Nanobody design against a Runella nucleotidyltransferase domain protein

The target is a polymerase beta nucleotidyltransferase domain-containing protein from Runella.

Target sequence: MQSLTTIIQYLENSLFFQTYNLEKIGIFGSVAREEDANDLDLLIDGDPSDFKKWIQFKEKIEADLAIKVDIMFEKYADPIILYRAKKDLIYATRH

Starting nanobody, numbered sequentially along the chain: QVQLQESGGGLVQPGGSLRLSCAASGSTPSRAAMGWYRQAPGKQREPVAISFSKYSTGYAEPVKGRFTISRDNAQNKVYLQMNSLKPEDTAVYYCWLFGSLSSGESWGQGTQVTVSS

Here is the predicted structure of the unmutated complex.
Amino acid sequence: MQSLTTIIQYLENSLFFQTYNLEKIGIFGSVAREEDANDLDLLIDGDPSDFKKWIQFKEKIEADLAIKVDIMFEKYADPIILYRAKKDLIYATRH
Amino acid sequence: QVQLQESGGGLVQPGGSLRLSCAASGSTPSRAAMGWYRQAPGKQREPVAISFSKYSTGYAEPVKGRFTISRDNAQNKVYLQMNSLKPEDTAVYYCWLFGSLSSGESWGQGTQVTVSS
Repeated sequence: MQSLTTIIQYLENSLFFQTYNLEKIGIFGSVAREEDANDLDLLIDGDPSDFKKWIQFKEKIEADLAIKVDIMFEKYADPIILYRAKKDLIYATRH
Repeated sequence: QVQLQESGGGLVQPGGSLRLSCAASGSTPSRAAMGWYRQAPGKQREPVAISFSKYSTGYAEPVKGRFTISRDNAQNKVYLQMNSLKPEDTAVYYCWLFGSLSSGESWGQGTQVTVSS
């Protein structure tokens, strides 16, 4: 299990922001609460119609961190689920 | 190796509904992305809907609010519920699966949907 700090450092030291044109990547759920987690839950500001792009993004992180990744697209999320995710939300940001 | 078979296409009037089914056979990864593309006559194949995760399905803008993707992992099936159909939805609809970067994409043979008065 990777720690929250390790995951943030991984994301911020990677080329994800430039490669996927992102300014920030949100972490929520159990990892953000620093609890035992089977999944890394990410919130991104992207368009899910770019299916291959986001599958590549997801699989790279899964391979590097050895953890299942679930992605929520902020503009396409259920409002109740998004509201709950935002209570825990921690961002990795572009530098 | 995964084989995909679509069903449920047909002729329907504008405003009508159809439900497409896609059955996956072979070794289907439980975490594979699955979805639907379509190709209208004289146009390029375009994405319609994809299921990645428990949080997110992605929809192409023209179908938002009208189409719903769903998935039955126990039966290895994915569905596309198409409501409020319009003539511009006329196309061959293809089931699509992306297993991993190494295994790549799998495509069905397609099912024709025709929306015409």

All structures here are computer models, and every effect on binding is predicted from their interfaces rather than measured.

1. The p.Phe52Ser + p.Ser53Ala variant underperforms the starting design in silico. In the nanobody's CDR2, Phe52 rests against target Phe51, Trp54, Ile55 and Phe73, while Ser53 hydrogen-bonds to the backbone of target Ile71. The variant cannot be placed reliably, plausibly because it gives up both the ring and that hydroxyl's bond.

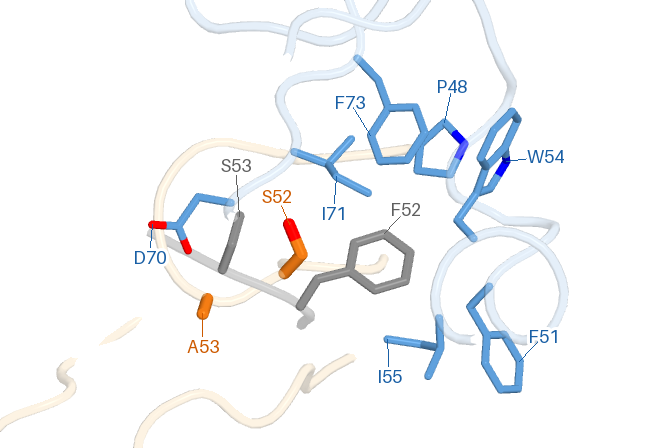
p.Phe52Ser + p.Ser53Ala near target Phe51, Trp54, Ile55, Ile71 and Phe73, with old side chains gray, new ones orange and target residues blue. Each close-up shows one of several predicted models, with close polar atoms joined by dashes; the text counts only contacts that most of the models share.

2. With p.Lys54His + p.Leu101Asn, predicted binding is weaker. The nanobody's Lys54 forms a salt bridge with target Asp39, and its CDR3 Leu101 lies against target Gln56 and Glu59. No dependable model emerges. Histidine is shorter than lysine and mostly uncharged, while asparagine offers less nonpolar surface than leucine, so either could be responsible.

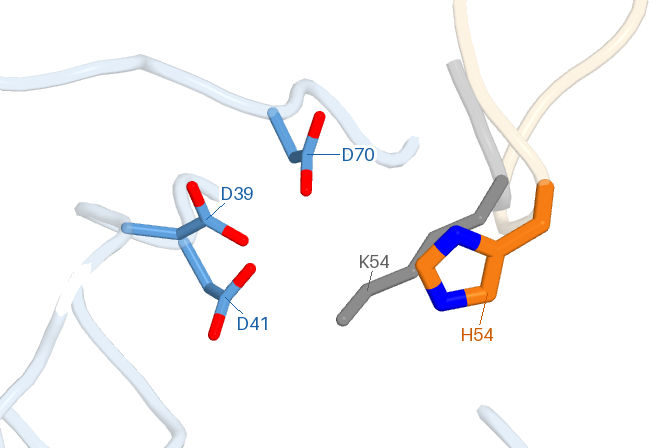
p.Lys54His beside target Asp39, Asp41 and Asp70.

3. The pair p.Lys54Ser + p.Phe98Leu is predicted to be harmful. Serine cannot keep the salt bridge to target Asp39, and leucine replaces a CDR3 ring that touches target Ile55. The binding mode becomes uncertain, and this round cannot apportion the loss.

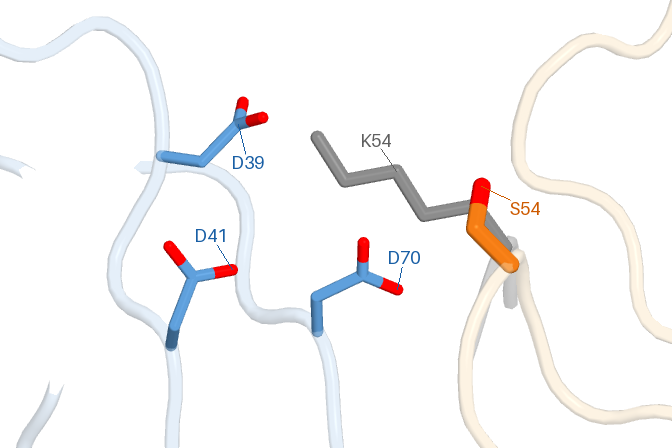
p.Lys54Ser with target Asp39, Asp41 and Asp70.

4. After p.Gly58Ile + p.Glu105Ser, predicted affinity is essentially unchanged, and the starting design remains the current lead. Where CDR2 Gly58 only grazes the target, isoleucine meets target Pro48 and Ser49. In CDR3, Ser105 gives up the salt bridge that glutamate makes with target Lys52. The gains and losses may simply cancel.

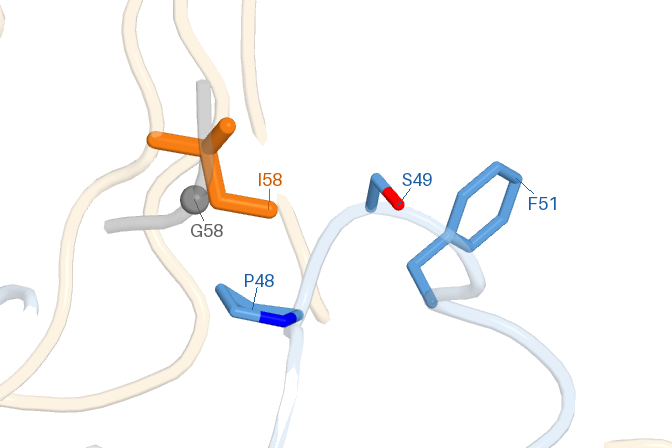
p.Gly58Ile near target Pro48, Ser49 and Phe51.

5. Predicted affinity decreases with p.Phe52Glu + p.Ser53Asn. The model no longer settles on a trustworthy arrangement. A carboxylate is probably a poor substitute for the ring among the target's aromatic residues and Ile55, although the larger side chain at nanobody position 53 may contribute.

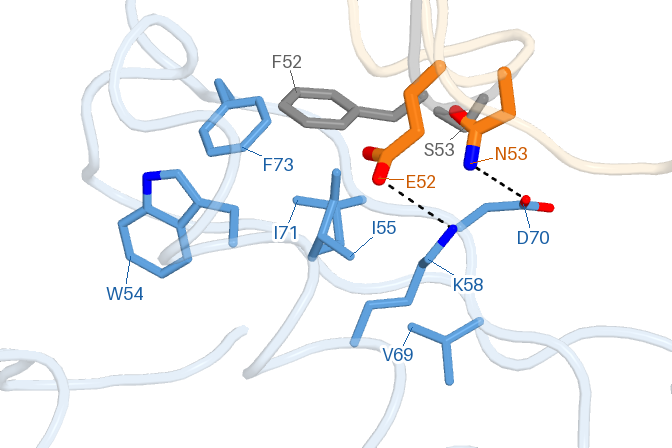
p.Phe52Glu + p.Ser53Asn with target Trp54, Ile55, Asp70, Ile71 and Phe73.

6. On its own, p.Phe98Leu is expected to reduce affinity. The original ring contacts target Ile55, and although leucine is also hydrophobic, the variant has no reliable placement. The contacts do not explain why. This replacement could account for round 3, leaving the effect of serine at nanobody position 54 unresolved.

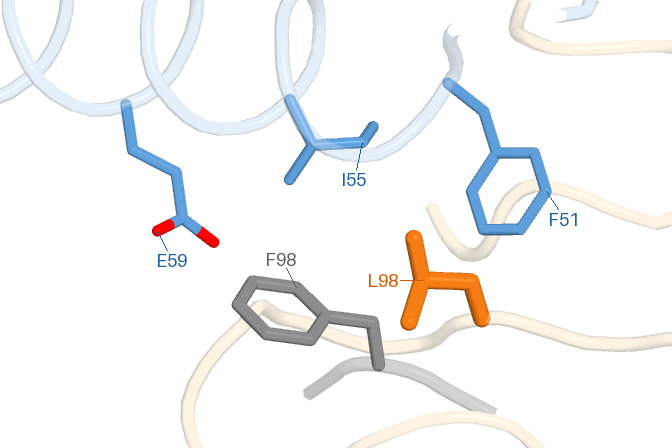
p.Phe98Leu near target Phe51, Ile55 and Glu59.

7. The replacement p.Thr57Ala outperforms the current lead in silico and is carried forward. CDR2 Thr57 has no persistent target contact, and alanine only brushes target Pro48 and Tyr76. Elsewhere, nanobody Ser56 gains contact with target Tyr76, and nanobody Phe98 with target Phe51 and Lys52, while nanobody Lys64 loses its hydrogen bond to Tyr76. The benefit looks indirect, perhaps from CDR2 settling differently.

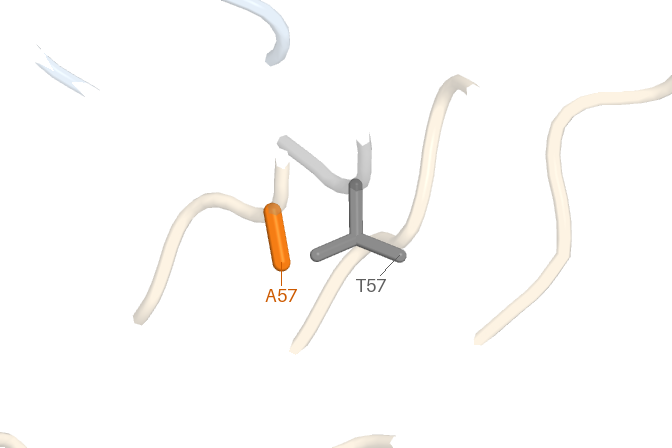
p.Thr57Ala, with no target residue close enough to be drawn.

8. Predicted binding is stronger with p.Pro29Asp + p.Phe98Pro, which becomes the current lead. In CDR1, Asp29 forms a salt bridge with target Lys68, where proline makes no lasting contact. Pro98 keeps target Ile55 but releases Phe51 and Lys52. The nanobody shifts, bringing its Pro47 and Ile50 against target Phe51. Its Arg31 loses a salt bridge to target Glu62 but escapes like-charge proximity to target Lys58 and Lys68. Better charge matching is a plausible cause, though neither replacement is isolated.

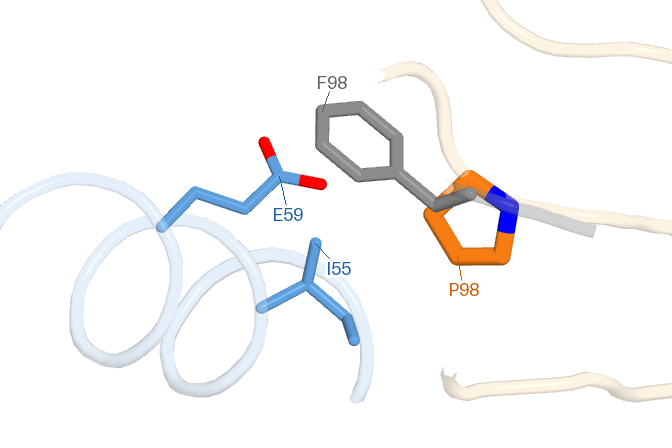
p.Phe98Pro near target Ile55 and Glu59, with the old nanobody laid onto the new pose.

9. For p.Ala33Tyr + p.Tyr59Val, predicted affinity decreases sharply. CDR1 Tyr33 presses against target Ile55 and Lys58, which alanine only skims, and CDR2 Val59 loses the tyrosine's marginal contact with target Phe51. Nanobody Phe52 also loses target Ile55, suggesting that the new ring crowds out an existing contact, though the valine may share the cost.

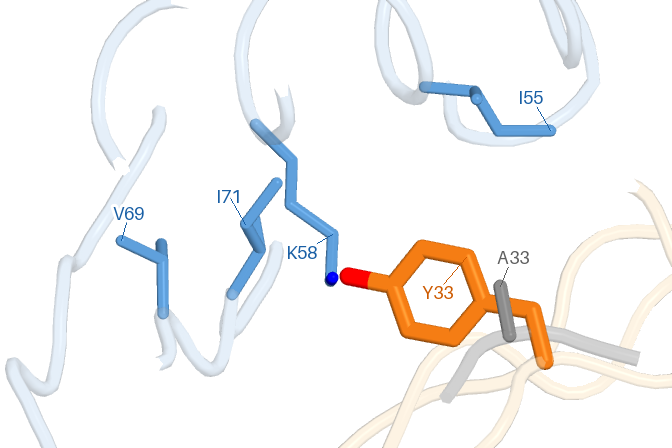
p.Ala33Tyr with target Ile55, Lys58, Val69 and Ile71.

10. The single replacement p.Phe52Ile underperforms in silico. Isoleucine retains target Trp54 and Ile55 but loses Pro48, Phe51 and Phe73, and a new salt bridge from nanobody Lys54 to target Asp70 does not compensate. Hydrophobicity alone seems insufficient here, as the broad ring spans more of the patch.

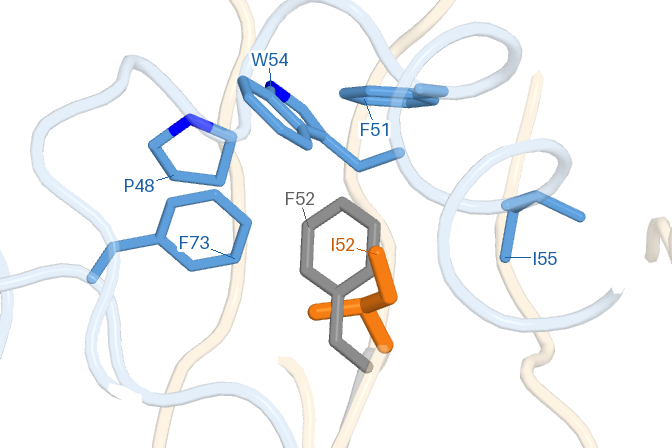
p.Phe52Ile among target Pro48, Phe51, Trp54, Ile55 and Phe73.

11. Combining p.Phe52Glu + p.Tyr59Ser is expected to reduce affinity greatly, and no credible complex results. Nanobody Tyr59 has only glancing contact with target Ser49 and Phe51, so the likelier cause is exchanging the well-packed Phe52 ring for a charge, as in round 5.

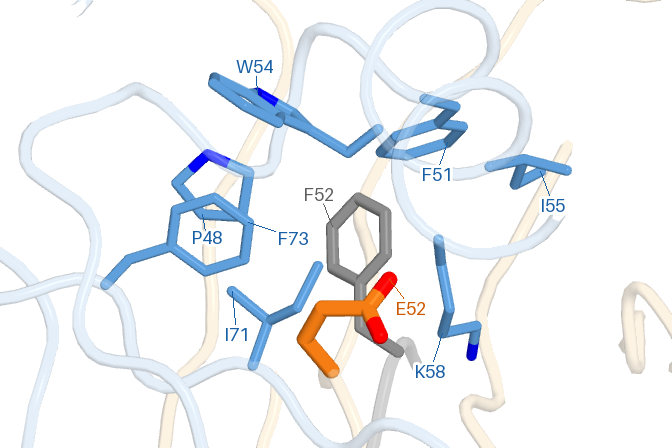
p.Phe52Glu with target Pro48, Phe51, Trp54, Ile55 and Phe73.

12. With p.Gly58Gln, predicted binding is much weaker. Glycine sits lightly beside target Pro48, Ser49 and Phe51, whereas glutamine reaches target Tyr76. Nanobody Phe52 loses target Trp54 and Ile55, and nanobody Ile50 also loses Ile55. Glutamine appears to unseat the hydrophobic core, but size alone is unlikely to explain this, since the earlier lead tolerates isoleucine in round 4.

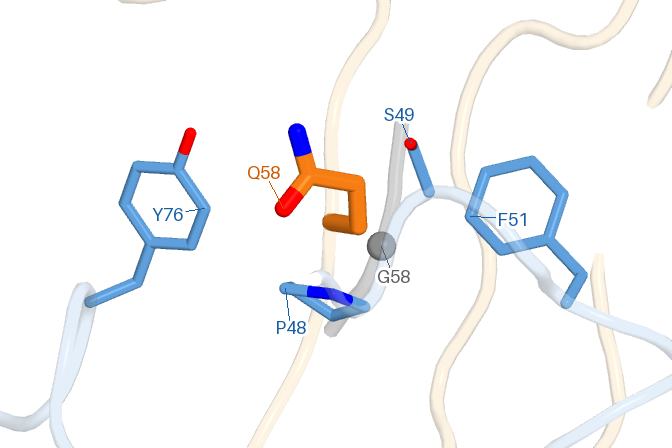
p.Gly58Gln near target Pro48, Ser49, Phe51 and Tyr76.

13. The p.Arg31Thr + p.Ser53Gly variant is predicted to be very helpful and becomes the current lead. Arg31, by now paired with target Asp39 and touching Lys68, gives way to a threonine that lies against target Asp39 and Asp70 and hydrogen-bonds through its backbone to target Lys58. Gly53 surrenders the serine's bond to target Ile71. Nanobody Lys54 gains a salt bridge to Asp39 and a backbone hydrogen bond to Asp70. Together, the smaller residues may let the loops fit more closely.

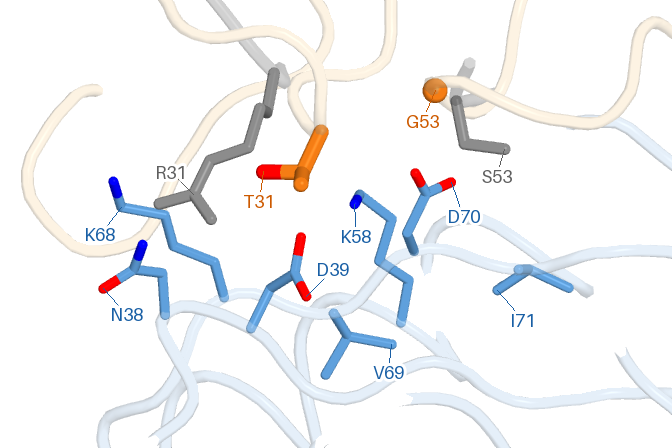
p.Arg31Thr + p.Ser53Gly with target Asp39, Lys58, Lys68, Asp70 and Ile71.

14. Predicted affinity decreases steeply with p.Asp29Gln + p.Gly53Asn. Gln29 still touches target Lys68 but cannot form the salt bridge. Asn53 adds a hydrogen bond to target Asp70, yet nanobody Lys54 loses its backbone bond to that same residue. Lost charge pairing and a disturbed CDR2 could both matter.

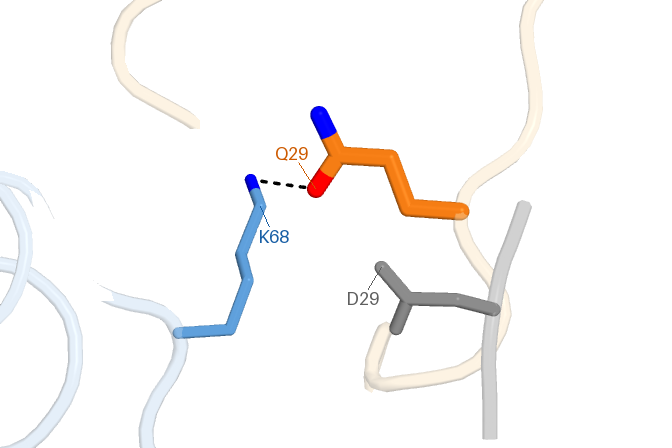
p.Asp29Gln beside target Lys68.

15. The pair p.Thr31Glu + p.Ala33Gln substantially underperforms in silico. Glu31 brings a negative charge close to target Asp39 and Asp70, where threonine fits comfortably. Gln33 leans on target Lys58, and nanobody Phe52 loses target Ile55, as in round 9. Repulsion is a likely contributor, perhaps compounded by bulk at nanobody position 33.

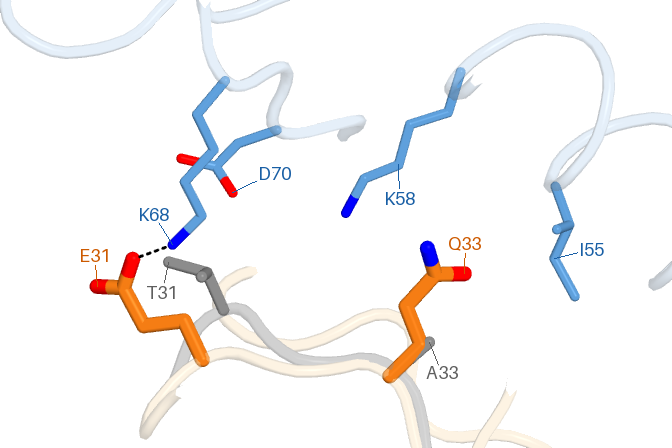
p.Thr31Glu + p.Ala33Gln near target Ile55, Lys58, Lys68 and Asp70, with the old nanobody laid onto the new pose.

16. Introducing p.Ala33Thr + p.Lys54Arg is expected to enhance affinity, and both are kept. Thr33 turns alanine's slight contact with target Lys58 into a hydrogen bond, and nanobody Phe52 gains a backbone bond to the same lysine. Arg54 extends lysine's salt bridge with target Asp39 to Asp41 and Asp70, consistent with a broad guanidinium group suiting clustered carboxylates. Either replacement, or both, could supply the gain.

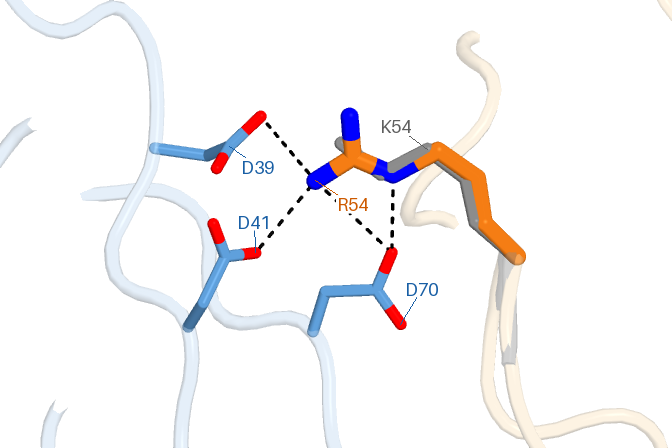
p.Lys54Arg with target Asp39, Asp41 and Asp70.

The best design is that of round 16, carrying p.Pro29Asp + p.Arg31Thr + p.Ala33Thr + p.Ser53Gly + p.Lys54Arg + p.Thr57Ala + p.Phe98Pro. Its interface is modelled with confidence, and its predicted binding is much stronger than the starting nanobody's.

Final sequence: QVQLQESGGGLVQPGGSLRLSCAASGSTDSTATMGWYRQAPGKQREPVAISFGRYSAGYAEPVKGRFTISRDNAQNKVYLQMNSLKPEDTAVYYCWLPGSLSSGESWGQGTQVTVSS

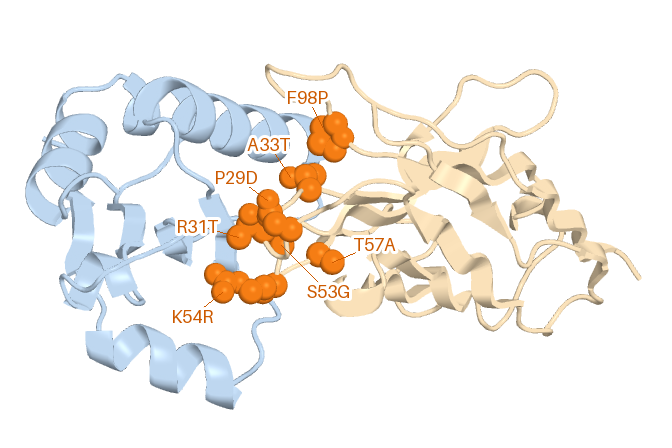
The final complex, with the target pale blue, the nanobody pale orange and side chains that differ from the start as orange spheres.

For this target, the predictions favor an interface centered on CDR2. Nanobody position 52 is best as phenylalanine, covering target Pro48, Trp54, Ile55 and Phe73, with nanobody Pro47 and Ile50 against target Phe51 and nanobody Trp96 against Ile55. A positive side chain at nanobody position 54, arginine in the best design, complements target Asp39, Asp41 and Asp70. Nanobody Tyr55 and Ser56, never varied, lie along the target strand from Asp70 to Phe73.

Around this core, the models favor an acid at nanobody position 29 facing target Lys68, small polar residues at 31 and 33, glycine at 53 and alanine at 57. Except for alanine 57, these preferences come from paired replacements. The clearest things to avoid in the nanobody are losing the ring at 52, glutamine at 58 and leucine at 98. Paired results also argue against bulk at 33 and negative charge at 31, beside the target's aspartates.